# Side-chain changes in a minibinder against a TetR-type regulator domain

The binder covered a mostly helical surface of hydrophobic side chains and arginines on the C-terminal domain of a TetR-type transcriptional regulator from Acidobacteriota. All structures and effects described here are unverified computational predictions.

Target sequence: MCDHVAGELAGYKSRLQPLMPGRRAVDKERAFFAIFSTMAGAIEIARMLPEPAMREKVLATARDLLLRSF

Starting sequence of the 92-residue binder: MKLEKADRIIFEIFLDAGLYALDAEDTDDEIVLKIFEKIVEKIKKYAPDNKKAQELEDLVKKLMKSKKFTKKDAQKLFGKLIDVLIDIKKNN

Structure prediction before any mutation:
């Protein structure tokens, strides 16, 4: 997700928050921020890497981390 | 503690779409569409009679036949996916 998409995702928060992991609304909101920060960071780091294999490793690492954390 | 099975499937699908499919500037159109095709397969396995999932599948197939796939098309696919996931969660 690029900087442009990040701005639009803030507008999407109300639609996406019910889909987030967690029991309570506050837990879902914390998950939303953690998940989106991690995804955005992983995507930007992957874009900086010249090799496709390393890009995939960065994205897969973020995916695995998020699945284990929530 | 852990998400229920429905919530787990929804979360996994959301991560797959967000990490692998929405970076259209660095991702080949065919790869994005194949990712959505696999996502539709997962949804249909879990919720085989979901009508919104069928609408998503129809859009994926239409775009695979198209000669042009844009960032707007990718955003439309993601929006329809969110609609499907919300529908699955409401009907669980």

Each trial altered the template, meaning the best design up to that point. Residues belong to the binder unless assigned to the target.

## The center of the first helix

In the first trial, L15K was predicted to weaken binding greatly. L15 had rested against target L66 and L67, and the variant had no reliable bound position. Placing a charge against these leucines was probably costly.

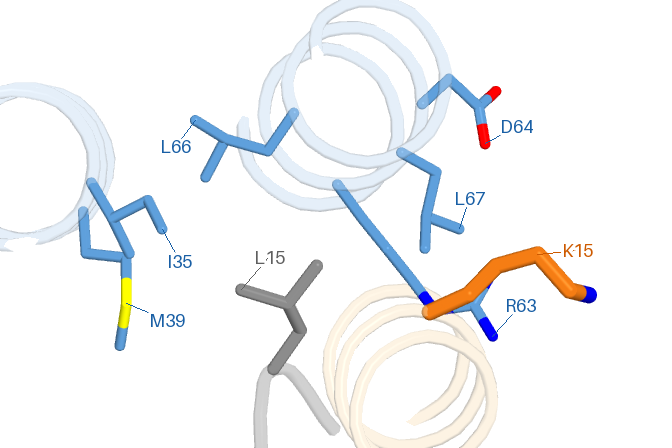
L15K overlaid on the template's pose near target M39, R63, L66 and L67, with the old side chain gray, the new one orange and target residues blue. In every panel, a dashed line is a polar contact in that particular model; the discussion ignores those that don't recur across predictions.

Grafting L15F/L85W onto the template greatly loosened its predicted grip. No convincing complex remained to replace the contacts of L15 and of fourth-helix L85, which had touched target L19. Either aromatic ring may have been too bulky.

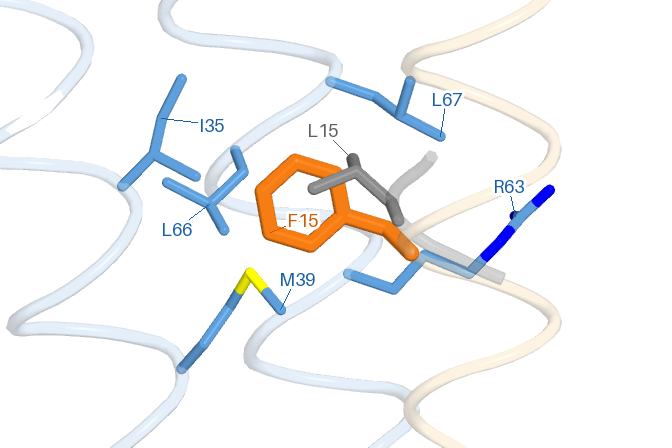
L15F overlaid on the template's pose near target L66 and L67.

## The first helix and the following loop

F11L/D26I appeared to boost binding in the model and became the template. In the first helix, F11 had touched target P21, I35, L66, L67 and F70. The smaller leucine kept only target L67, while L3 now reached target F70. In the loop, D26 gave up a salt bridge to target R47, but isoleucine lay against that arginine and target I43, and neighboring E25 formed its own bridge to the arginine. The loop thus added nonpolar contact while retaining charge pairing, although neither change could be credited alone.

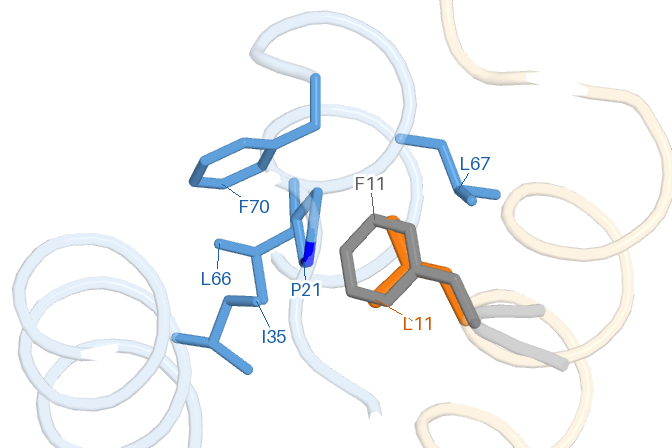
F11L with target P21, I35, L66, L67 and F70.

Versus this template, D16L/D23E was probably a much weaker binder. First-helix D16 had formed a salt bridge with target R63, and loop residue D23 had paired with target R47 and touched target I43. Neither replacement held a stable contact. Leucine removed a charge, while glutamate may have carried its charge too far out.

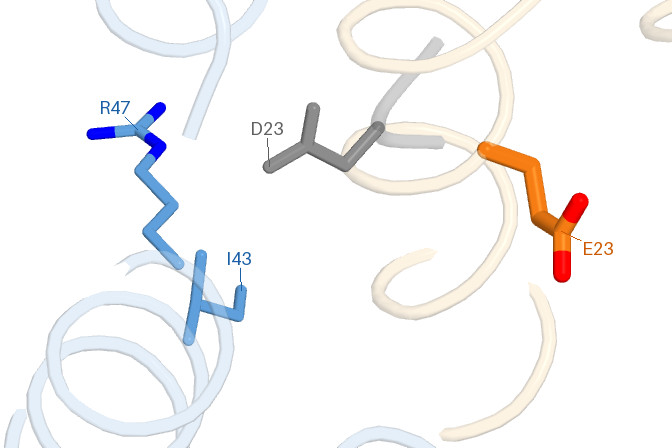
D23E with target I43 and R47.

The L19K/I26V mutant was expected to bind far less avidly and could not be placed reliably. In the template, first-helix L19 lay against target M39 and R63, and I26 against target I43 and R47. Lysine beside an arginine was a plausible cause, though the shorter valine may have contributed.

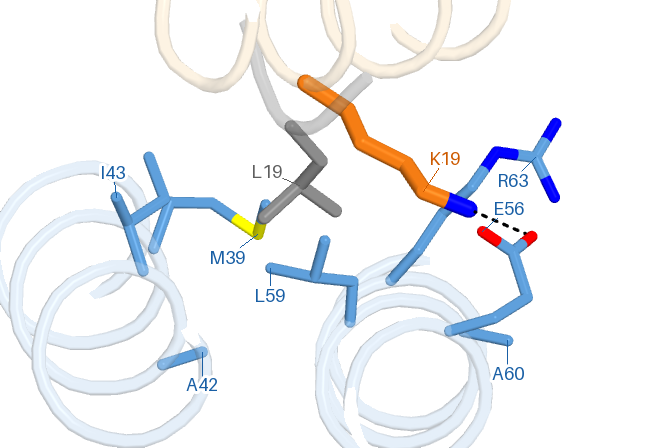
L19K with target M39, L59 and R63.

## The surface around target R63

L15Q/F78M was predicted to weaken binding sharply. Glutamine retained the leucine's contacts with target R63, L66 and L67 but lost target M39. In the fourth helix, methionine touched target Y12 as F78 had. A polar amide probably suited the hydrophobic site poorly despite the surviving contacts, although its effect was not isolated.

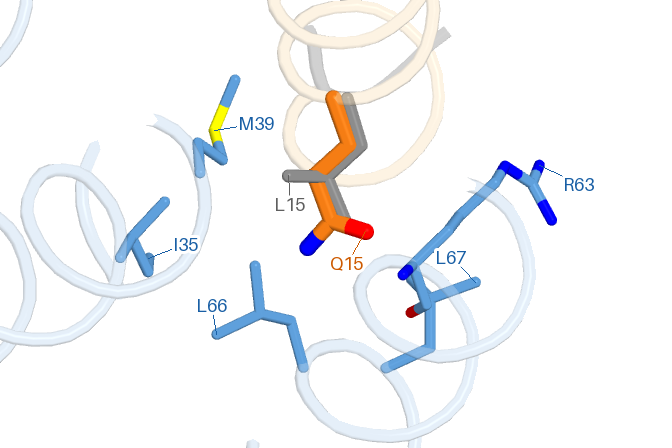
L15Q with target M39, R63, L66 and L67.

Introducing Y20W left the modelled grip essentially unchanged, and the template was retained. Like the first-helix tyrosine, tryptophan lay against target L59 and R63. It also reached target A60 and hydrogen-bonded to target E56, while E25 lost some contact with target R47. The larger ring fitted but brought no evident advantage.

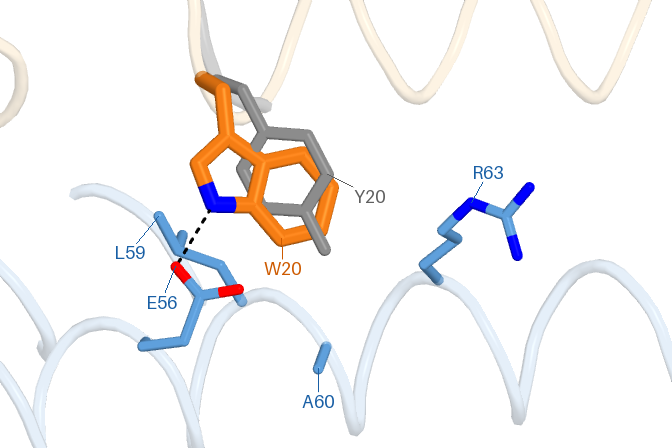
Y20W with target E56, L59, A60 and R63.

In the calculations, E12D/L19T appeared to compromise binding severely. E12, in the first helix, had touched target L67, and L19 had covered target M39 and R63. No dependable complex emerged. Threonine, like lysine earlier, may have offered too little hydrophobic surface at position 19, but both had been accompanied by another change.

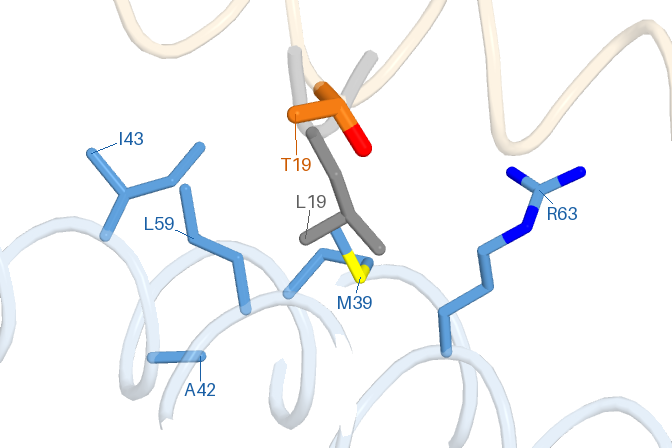
L19T with target M39, L59 and R63.

Compared with the template, D16S was probably the weaker binder. The short, neutral serine only grazed target R63, and Y20 left that arginine and hydrogen-bonded to target E56. Loss of the salt bridge was the simplest explanation.

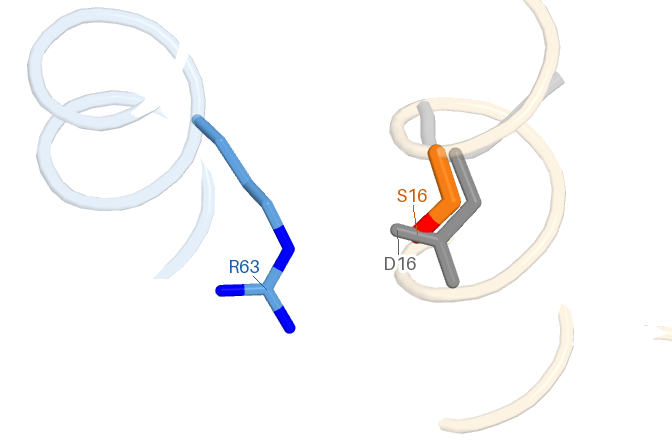
D16S with target R63.

The L15A/F78Y mutant was expected to bind much less avidly. Alanine scarcely reached target M39, R63 and L66 and lost target L67, while tyrosine did not maintain the contact of F78 with target Y12. New contacts from L11 to target F70 and from L19 to target A62 evidently did not compensate. An underfilled site at position 15 was one likely contributor.

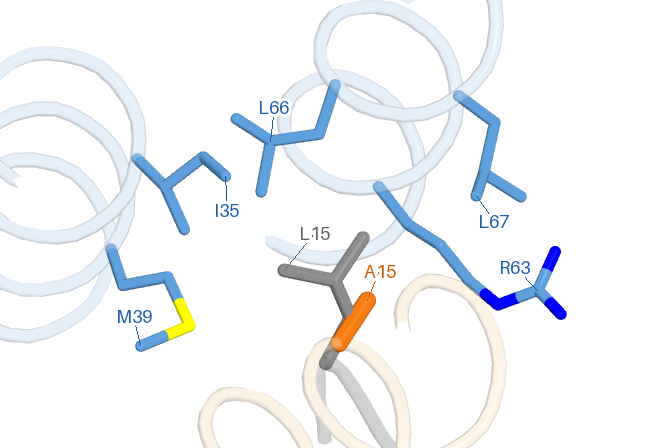
L15A with target M39, R63, L66 and L67.

D16Y was predicted to weaken binding. Tyrosine made no lasting target contact, and L15 also lost touch with target R63. Y20 again bonded to target E56, without rescuing the design. Since small and large neutral residues both fared worse than aspartate, the negative charge probably mattered.

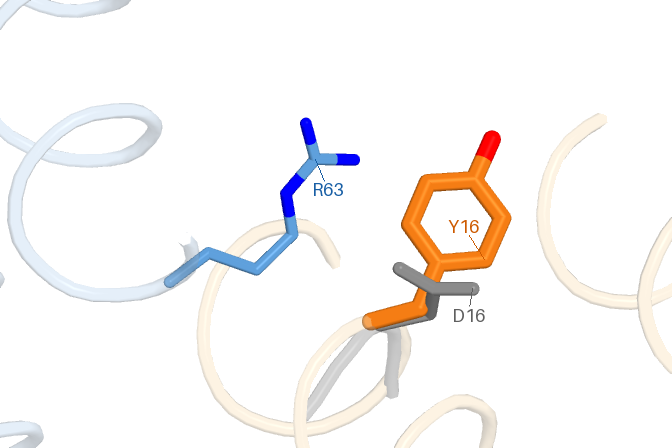
D16Y with target R63.

## The N terminus and peripheral contacts

Placing K2I on the template left its computed grip about the same, and the change was not kept. The lysine, near the N terminus, had only brushed target F70, and isoleucine found no consistent partner. Added hydrophobicity apparently had nothing to act on here.

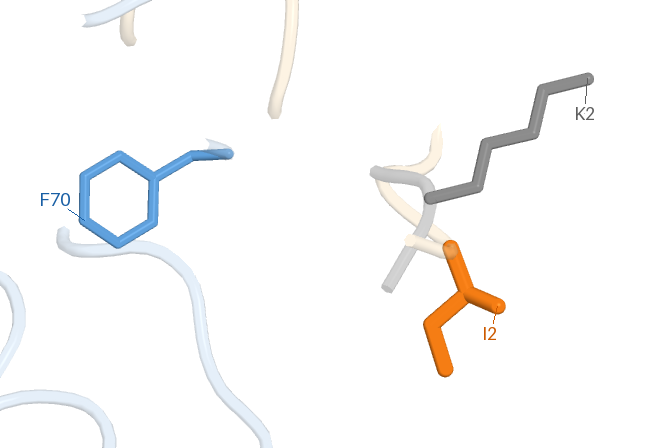
K2I with target F70.

E25T/D83S appeared neutral in the model and was also set aside. Loop residue E25 had formed a salt bridge with target R47, and fourth-helix D83 with target R15. Both neutral replacements made only marginal contact. These bridges seemed dispensable, the first perhaps because D23 also paired with target R47.

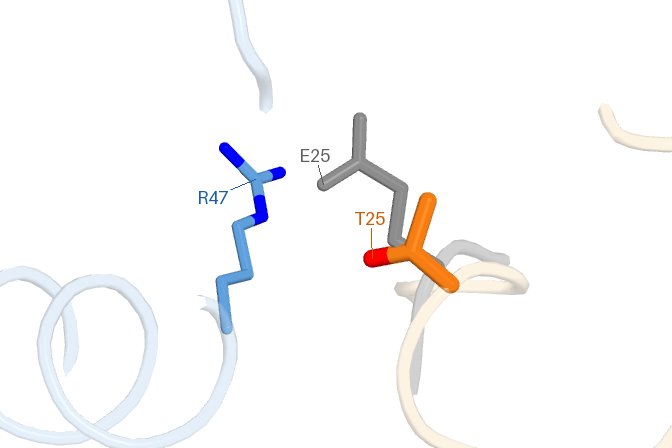
E25T with target R47.

Versus the template, M1S was probably the stronger binder, and it was carried forward. The terminal methionine had touched target G22, whereas serine had no persistent contact. The contacts did not explain the gain.

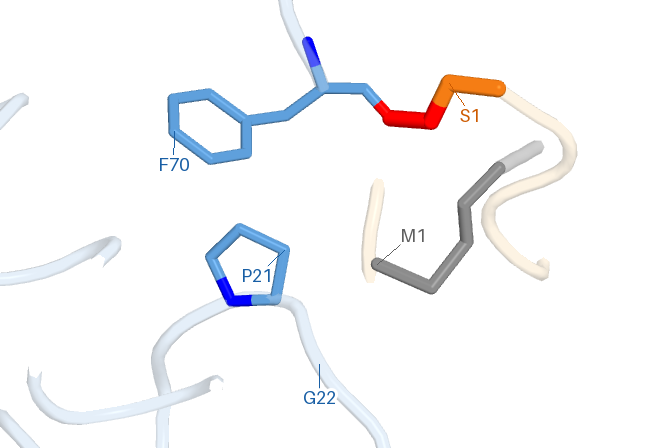
M1S with target P21, G22 and F70.

## The first and fourth helices and the loop before the fourth

The D16Y/I86L mutant was expected to bind far less avidly than the new template. The salt bridge to target R63 again disappeared, as did the contacts of Y20 with that arginine and of F14 with target I35. In the fourth helix, leucine kept the contact of I86 with target L19 and added target P18. The loss exceeded that of D16Y alone, so I86L may have contributed, though the templates differed.

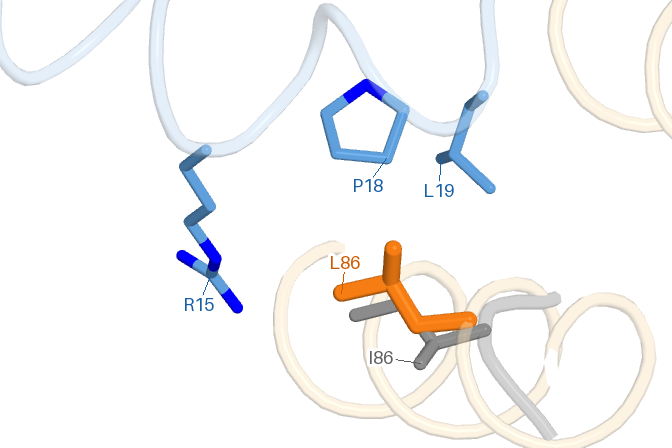
I86L with target R15, P18 and L19.

F14T/K67G was predicted to improve binding and became the template. First-helix F14 had touched target L9, L16, M20, I35 and M39, whereas threonine touched only target F36. E12 also lost contact with target L67. Neither lysine nor glycine at loop position 67 engaged the target consistently. Removing the ring may have eased crowding, or glycine may have suited the loop, but the contacts did not account for the gain.

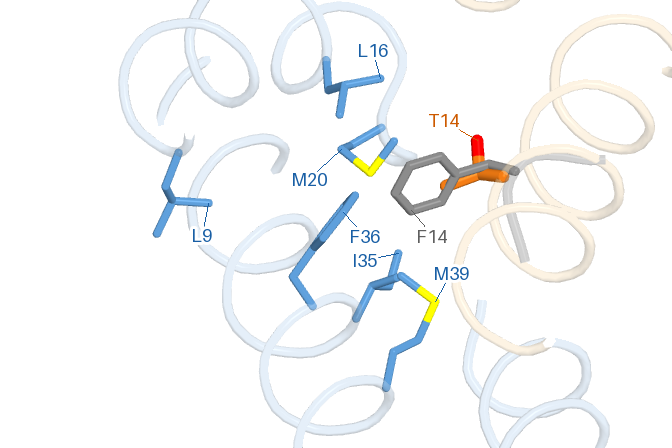
F14T with target L16, M20, I35, F36 and M39.

## The interface as a whole

The best design carried M1S/F11L/F14T/D26I/K67G. It had a confidently modelled interface and was predicted to bind far better than the starting design.

Final sequence: SKLEKADRIILEITLDAGLYALDAEITDDEIVLKIFEKIVEKIKKYAPDNKKAQELEDLVKKLMKSGKFTKKDAQKLFGKLIDVLIDIKKNN

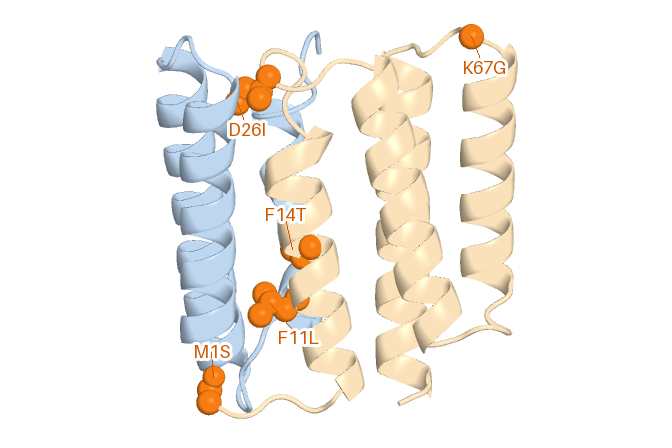
The final complex, with the target pale blue, the binder pale orange and side chains that differ from the start shown as orange spheres.

The predictions favored a first helix with medium-sized aliphatic side chains at positions 15 and 19, against target M39, R63, L66 and L67. They also favored aspartate at 16, paired with target R63, and accepted tyrosine or tryptophan at 20. In the loop, the preferred arrangement placed D23 and hydrophobic I26 beside target R47. R8 hydrogen-bonded to the backbone of target L67 and F70, and I10, I82, L85 and I86 covered the patch around target R15, L16 and L19, although none was varied alone.

The predictions argued against a charge at position 15 and against neutral residues at 16. On the evidence of paired changes only, they also disfavored polar, very small or aromatic residues at 15 and polar or charged ones at 19. The preferred design needed no large rings at 11 and 14, and the salt bridges of E25 and D83 appeared optional.